# Replacements in a minibinder against a DUF4280 protein

The binder covers a surface of short strands and adjoining loops on a bacterial DUF4280 domain-containing protein, where hydrophobic side chains lie among polar and charged ones.

Target sequence: MANYLTTTSTILCPHGGRANLLTSNTKVFANGSPILLASDIHTVIGCPFTLPNGKPSPCIRIEWSAGSTQTSANSRAPLLKNSIGKCYNAENAIQGVAIIANSQMKASAL

Starting binder, 94 residues: SRADIINVIKFNAENARSAVKDDELDHAENLARGVIEIVNPKDVGKLERKLLKTLKKIKKLVKKAKKTKSKKKRKKIAKKILKLIKKVFKILNQ

Backbone model:
């Protein structure tokens, strides 16, 4: 079974901000929801991160790496559970790795 | 800057530590893979090479733990991973 990410997935920045999962794909569905594409840029809402000096540095977007799959000019590759999202602030500084949550990844064991 | 990247790696290593403690191995694997991508292989200095070697060991052990059904054996692998994460912090604090 393919591990496609869809508009119903939960994707967070490393600081707990939530990604807005818009997709440019109108044709391909998994479990009744449209799948996400690696070429889509997902904005992050609600990231509270500040630097140690108190300066705000919130994540505002996720850009997806080609990851372990063959990198190509094909920007329509589907996002998968093993995809790597890099979170950036407004100054294009990397903030960390996006968190792809599911029922097993939820912090319910905390 | 280099200090900013070190802080990013530290924060994500803390997230990886928490994921390993919570037996969230898919998450821990994605964090290890993502941090490896953040370490710049094109400008590899001595610190970055030592860090990358340690991160690759963590990735390998997380993958092994995902294949391990025994809870006791997974905890043993998790202890090894946590020691390697501690080594990551030691490297970053040099």
């Amino acid at each position: 079974m393919a591990n496609y990410l869809t508009t119903t997935s939960t994707i967070l920045c490393p600081h707990g901000g939530r990604a807005n999962l818009l997709t440019s794909n109108t044709k391909v569905f998994a479990n009744g929801s449209p799948i996400l594409l690696a070429s889509d840029i997902h904005t992050v809402i609600g990231c509270p991160f500040t630097l140690p000096n108190g300066k705000p540095s919130p994540c505002i977007r996720i850009e997806w790496s080609a990851g372990s799959t063959q990198t190509s000019a094909n920007s329509r590759a589907p996002l998968l559970k093993n995809s790597i999202g890099k979170c950036y602030n407004a100054e294009n500084a990397i903030q960390g790795v996006a968190i792809i949550a599911n029922s097993q990844m939820k912090a319910s064991a905390l | 800057s280099r200090a900013d990247i070190i802080n990013v790696i530290k924060f994500n290593a803390e997230n990886a530590r928490s994921a390993v403690k919570d037996d969230e191995l898919d998450h821990a694997e994605n964090l290890a893979r993502g941090v490896i991508e953040i370490v710049n292989p094109k400008d590899v200095g001595k610190l970055e090479r030592k860090l990358l070697k340690t991160l690759k060991k963590i990735k390998k052990l997380v993958k092994k733990a995902k294949k391990t059904k025994s809870k006791k054996k997974r905890k043993k692998i998790a202890k090894k991973i946590l020691k390697l994460i501690k080594k990551v912090f030691k490297i970053l604090n040099q």

Every structure and every effect on binding described here comes from computational prediction, not experiment.

The binder's first helix meets target P14, H15, Q95 and V97. Its second lies across target S65, K81, N82, I84, K86 and the stretch from I94 to I99. Each round alters the parent sequence, the best binder so far, and replaced residues always belong to the binder.

## Round 1: E37→Q and I38→V

This variant is predicted to be a weaker binder than the parent sequence, and it has no reliable placement on the target. Both positions lie in the second helix, where E37 forms a salt bridge with target K86, hydrogen-bonds to S65 and touches I84, while I38 rests on target I94 and G96. Glutamine removes a charge and valine shortens a hydrophobic side chain, and either could be responsible.

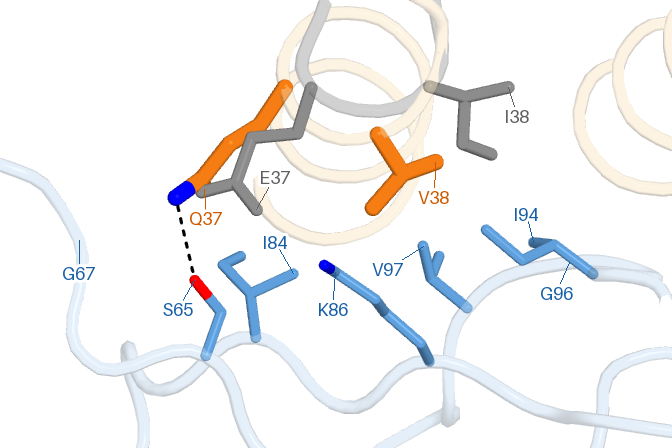
E37→Q and I38→V near target S65, K86, I94 and G96, with old side chains gray, new ones orange and target residues blue. The close-ups each come from a single predicted structure, whose polar contacts are dashed; the text goes by what most predictions agree on, which may be fewer bonds.

## Round 2: K42→Y

Upon K42→Y, the complex is predicted to form as readily as before. Neither side chain holds a steady contact from this loop position, though binder E24 loses touch with target M105. The parent sequence stays.

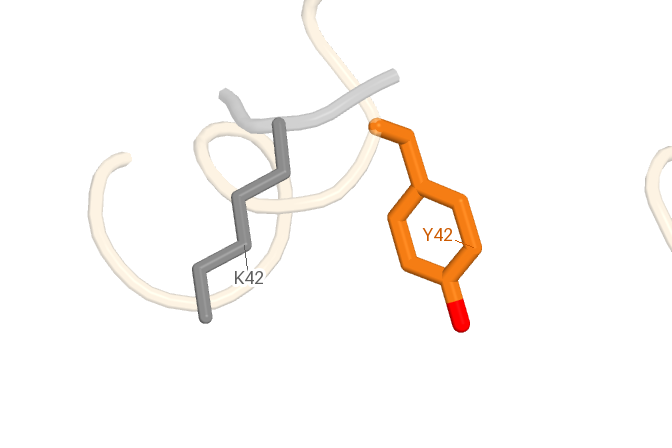
K42→Y, with no target residue close enough to draw.

## Round 3: L31→V and E37→R

If these replacements are made, binding is expected to be poorer, and the binder's placement becomes uncertain. Valine shortens the second-helix side chain that rests on target V97, while arginine brings a positive charge toward target K86. Repulsion is plausible, but the two effects cannot be separated.

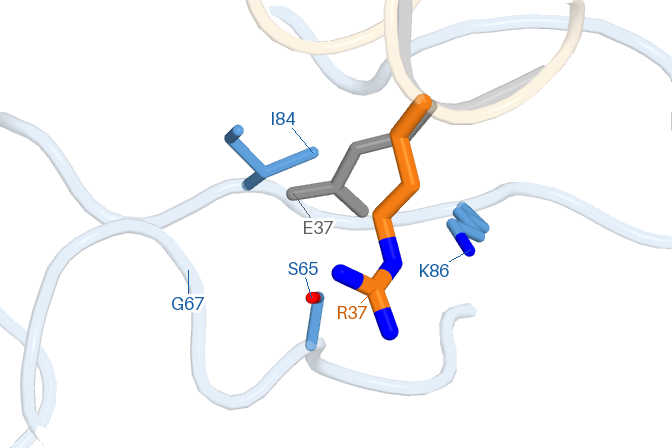
E37→R, overlaid on the parent complex near target S65, I84 and K86.

## Round 4: E24→N and E37→K

This variant is a weaker predicted binder than the parent sequence, again without a dependable pose. Loop residue E24 had touched target M105, and lysine reverses the charge facing target K86. Three paired replacements now share the loss of E37, suggesting that its acid matters, although none isolates it.

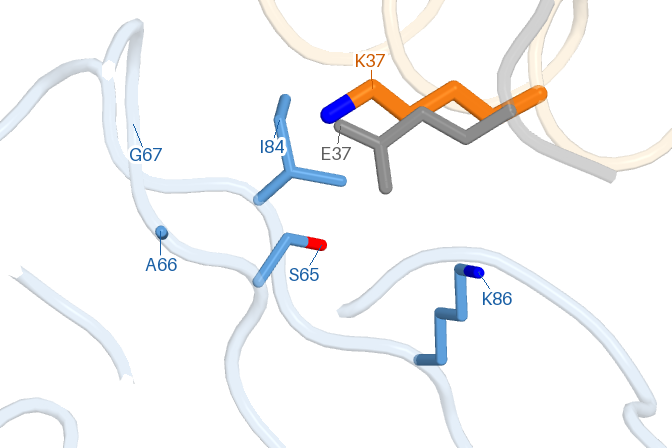
E37→K near target S65, I84 and K86.

## Round 5: P41→E

Upon P41→E, the complex is predicted to form more readily. Proline, at the end of the second helix, makes no steady contact, whereas glutamate forms a salt bridge with target K86. A second acid beside that lysine probably explains the gain.

Elsewhere, binder H27 gains a hydrogen bond to the target's I100 backbone, N30 reaches target I84 and K42 reaches target I94, while E24 leaves target M105. This variant becomes the parent sequence.

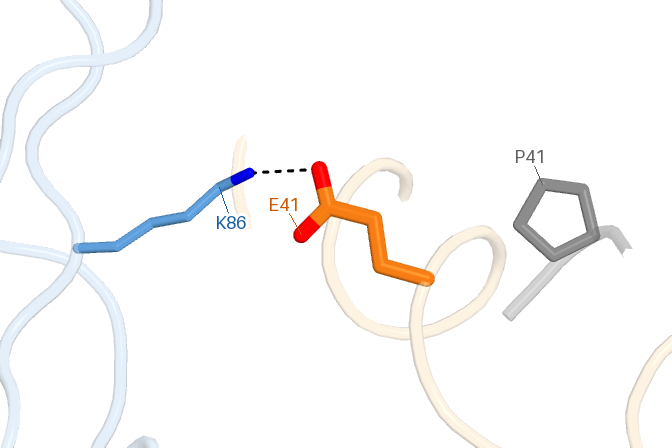
P41→E beside target K86.

## Round 6: K42→I

If K42→I is made, binding is expected to be poorer. Lysine now lies against target I94, and the shorter, branched isoleucine loses that contact. Binder N12, N15 and H27 also lose contacts with target G96, P14 and I100, respectively, so the cause may not be local.

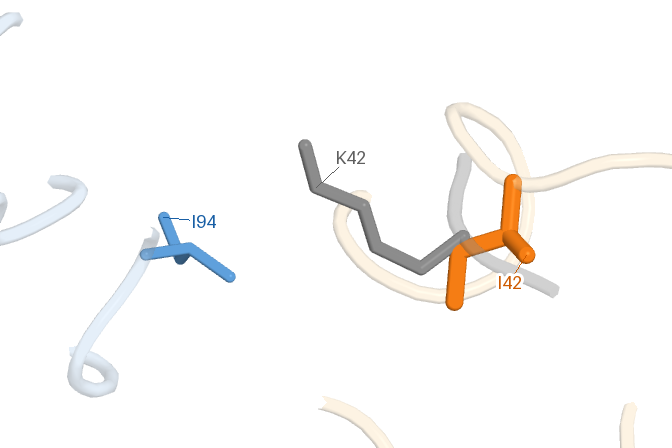
K42→I near target I94.

## Round 7: E37→D

The E37→D variant is predicted to bind more weakly than the parent sequence. Aspartate keeps the salt bridge with target K86 but gives up the hydrogen bond to S65 and the contact with I84. Charge alone seems insufficient, since glutamate's extra carbon lets it reach all three partners.

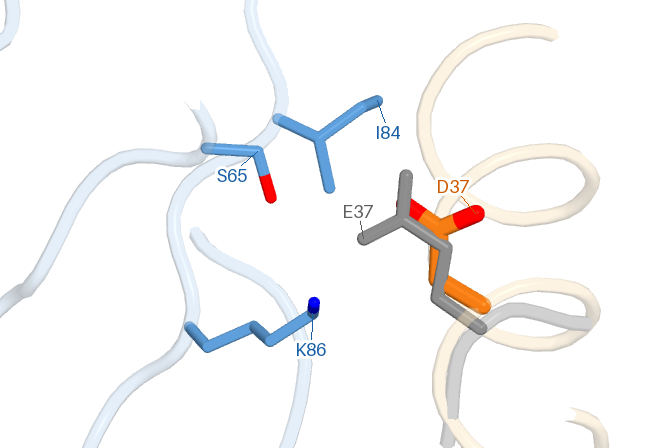
E37→D near target S65, I84 and K86.

## Round 8: V8→N

Upon V8→N, the complex is predicted to form much less readily. In the first helix, asparagine keeps valine's contact with target Q95 and adds a hydrogen bond to the target's I94 backbone. Binder N7 and F11 gain contacts with target P52 and F49, while H27 and N30 lose theirs with target I100 and I84.

The contacts alone do not explain so large a drop. Partly burying a polar amide may be costly, as may asparagine's low helix propensity.

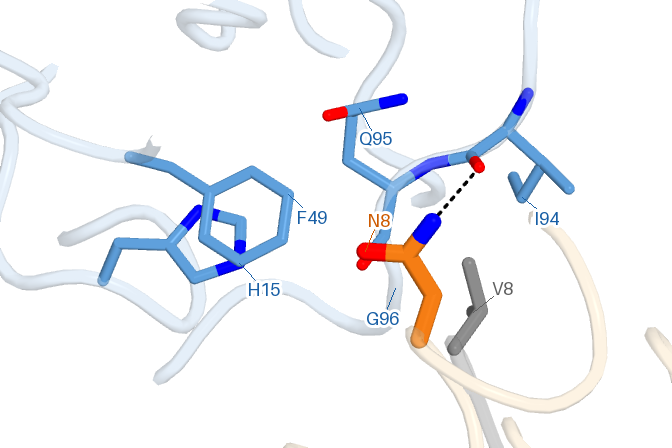
V8→N near target I94, Q95 and G96.

## Round 9: K42→V

If K42→V is made, binding is expected to be comparable, and the parent sequence stays. Valine only grazes target I94, where lysine made fuller contact, and binder N15 loses its hydrogen bond to the target's P14 backbone. Why valine is tolerated better than isoleucine remains unclear.

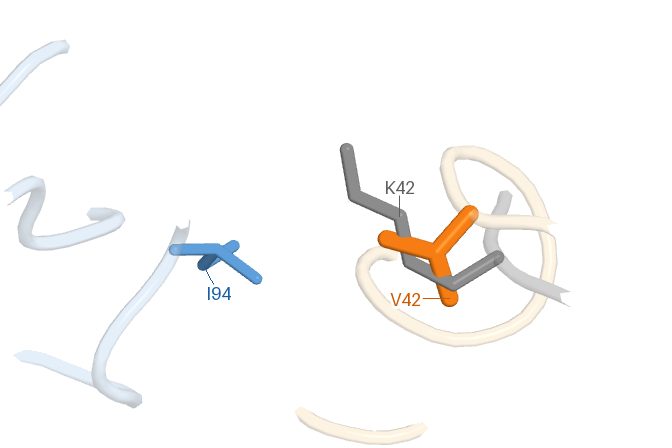
K42→V near target I94.

## Round 10: F11→Y and K42→Y

This variant is predicted to be a stronger binder than the parent sequence. In the first helix, Y11 keeps phenylalanine's contacts with target P14 and H15 and also reaches F49, plausibly extending the aromatic packing. Y42 takes over lysine's contact with target I94.

K42→Y made little difference in round 2, but that parent lacked E41, so F11→Y cannot take sole credit. Both tyrosines are carried forward.

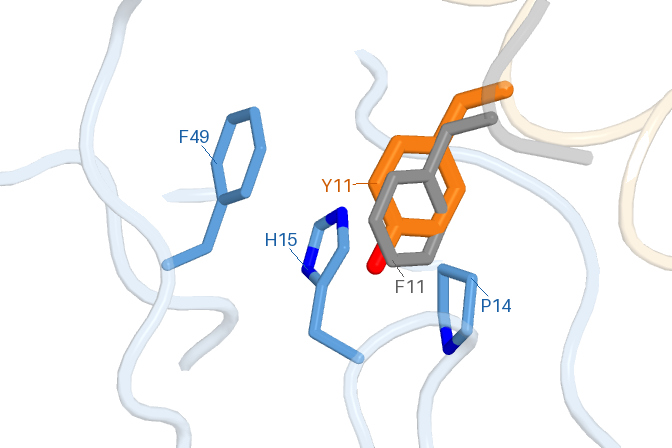
F11→Y beside target P14, H15 and F49.

## Round 11: E24→I and E37→D

Upon these replacements, the complex is predicted to form much less readily. I24 gains a contact with target M105 that E24 lacks in this parent. D37 still touches target K86 but loses both the salt bridge and the hydrogen bond to S65. Round 7 makes the shortened acid a likely contributor, though I24 may add to the cost.

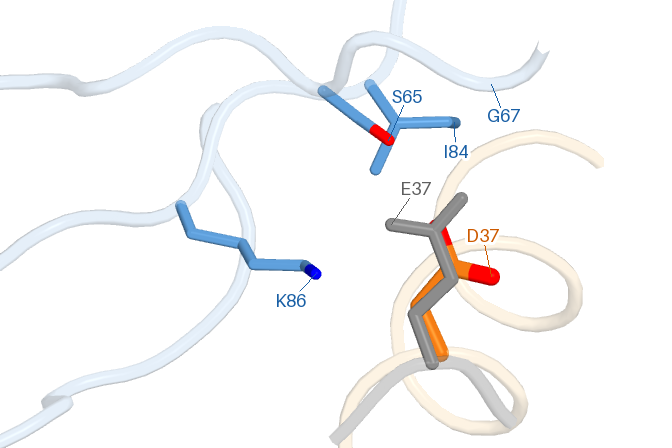
E37→D near target S65, I84 and K86.

## Round 12: E24→R and Y42→W

If these replacements are made, binding is expected to be poorer. Neither glutamate nor arginine at position 24 holds on to the target. Tryptophan keeps tyrosine's contact with target I94 and adds A93. No lost contact accounts for the result, which could reflect either the charge reversal or the larger ring.

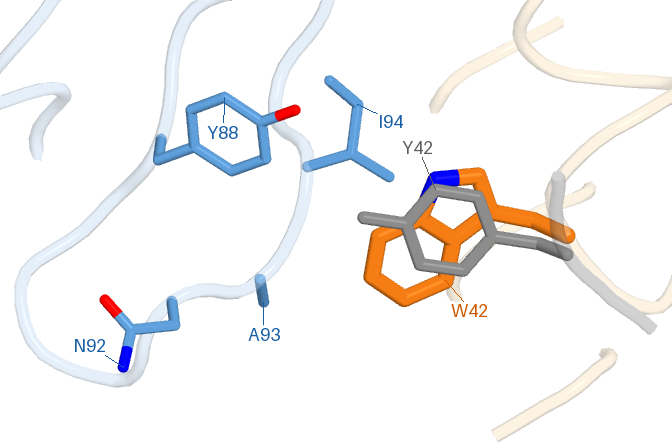
Y42→W near target Y88, A93 and I94.

## Round 13: N30→F

The N30→F variant is a far weaker predicted binder than the parent sequence, with no trustworthy pose. From the second helix, N30 hydrogen-bonds to the target's K81 backbone and nestles against N82 and I84. Phenylalanine cannot make that bond and is probably too bulky for the space.

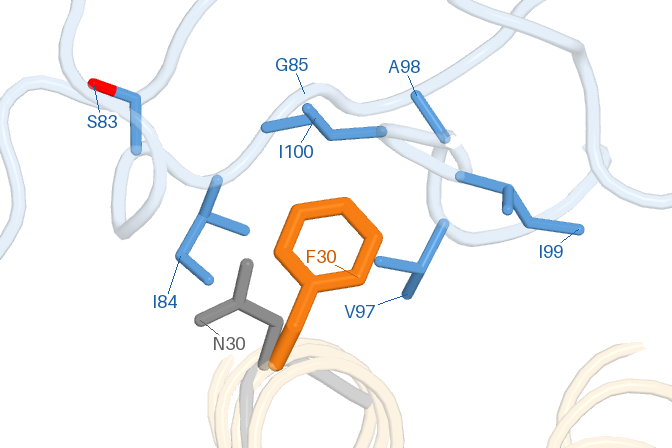
N30→F, overlaid on the parent complex near target I84, V97 and I99.

## Round 14: N30→D and R33→M

Upon these replacements, the complex is predicted to form much less readily, and its arrangement is uncertain. Binder N30 and R33, one helical turn apart, hydrogen-bond to the backbone of target K81 and N82, and both touch I84. Neither aspartate nor methionine can donate a side-chain hydrogen bond, so the pair probably leaves this target loop without its partners.

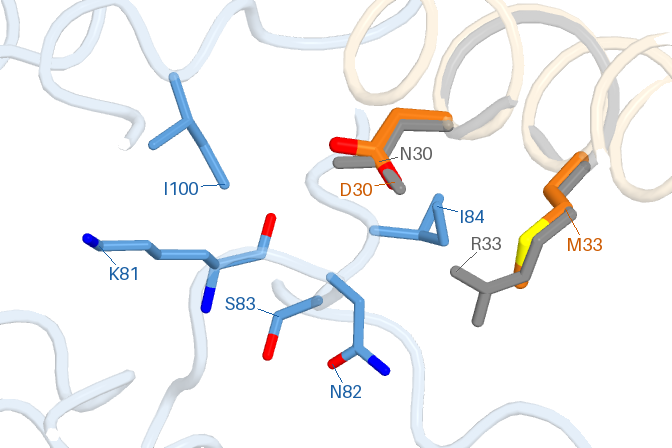
N30→D and R33→M, overlaid on the parent complex near target K81, N82 and I84.

## Round 15: L31→Q and G34→S

If these replacements are made, binding is expected to be far poorer, with no convincing docked position. In the second helix, L31 rests on target V97, and G34 passes just within reach of target I84 and V97. Glutamine brings a polar group to a hydrophobic patch, while serine adds bulk where the helix runs close. Either could spoil the fit.

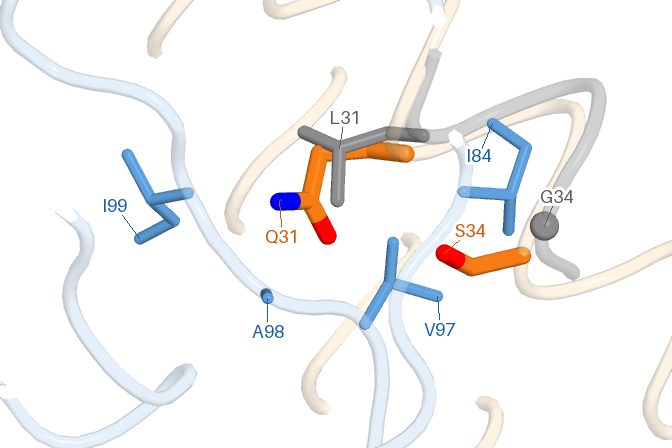
L31→Q and G34→S, overlaid on the parent complex near target I84 and V97.

## Round 16: H27→Q

The H27→Q variant is predicted to be a stronger binder than the parent sequence. By this stage, H27, early in the second helix, has no steady target contact. Glutamine lies against target I99 and hydrogen-bonds to the I100 backbone, suggesting that a flexible amide suits this spot better than a ring. The replacement is kept.

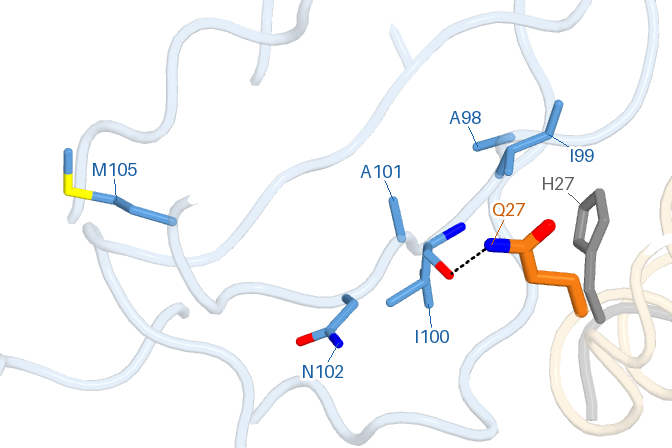
H27→Q beside target I99 and I100.

## What the predictions favor

The best design overall carries F11→Y, H27→Q, P41→E and K42→Y. Its modelled interface is confident, and its predicted binding is far better than that of the starting binder.

Final binder: SRADIINVIKYNAENARSAVKDDELDQAENLARGVIEIVNEYDVGKLERKLLKTLKKIKKLVKKAKKTKSKKKRKKIAKKILKLIKKVFKILNQ

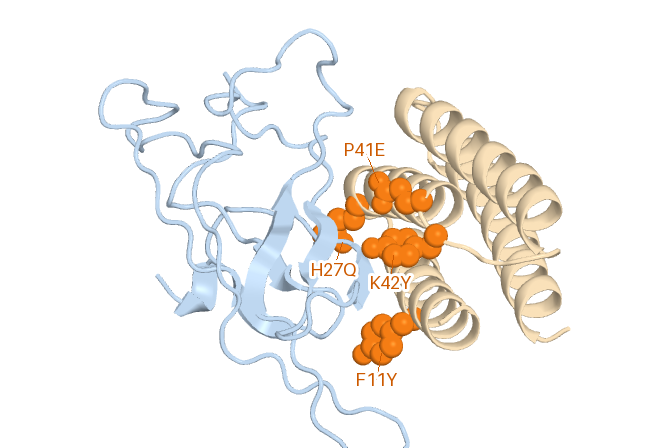
The final complex, with the target pale blue, the binder pale orange and side chains that differ from the start as orange spheres.

The predictions favor two glutamates, binder E37 and E41, facing target K86, with E37 long enough to reach S65 too. They also favor hydrogen-bonding side chains along the target's backbone: Q27 at I100, N30 at K81 and R33 at N82. Binder N12 and N15, never varied, make similar bonds from the first helix.

Around these bonds, the best design keeps hydrophobic V8, L31 and I38 against the target's I94 to V97 stretch, with tiny G34 where the helix passes close. Y11 lies against target P14, H15 and F49, and Y42 against I94. The evidence for positions 11, 31, 33, 34 and 38 comes only from paired replacements.

The clearest things to avoid are a shorter acid at position 37, asparagine at 8, a bulky ring at 30 and isoleucine at 42. Paired replacements also argue against a neutral or positive residue at 37, removing the hydrogen-bond donors at 30 and 33 together, and making 31 and 34 polar.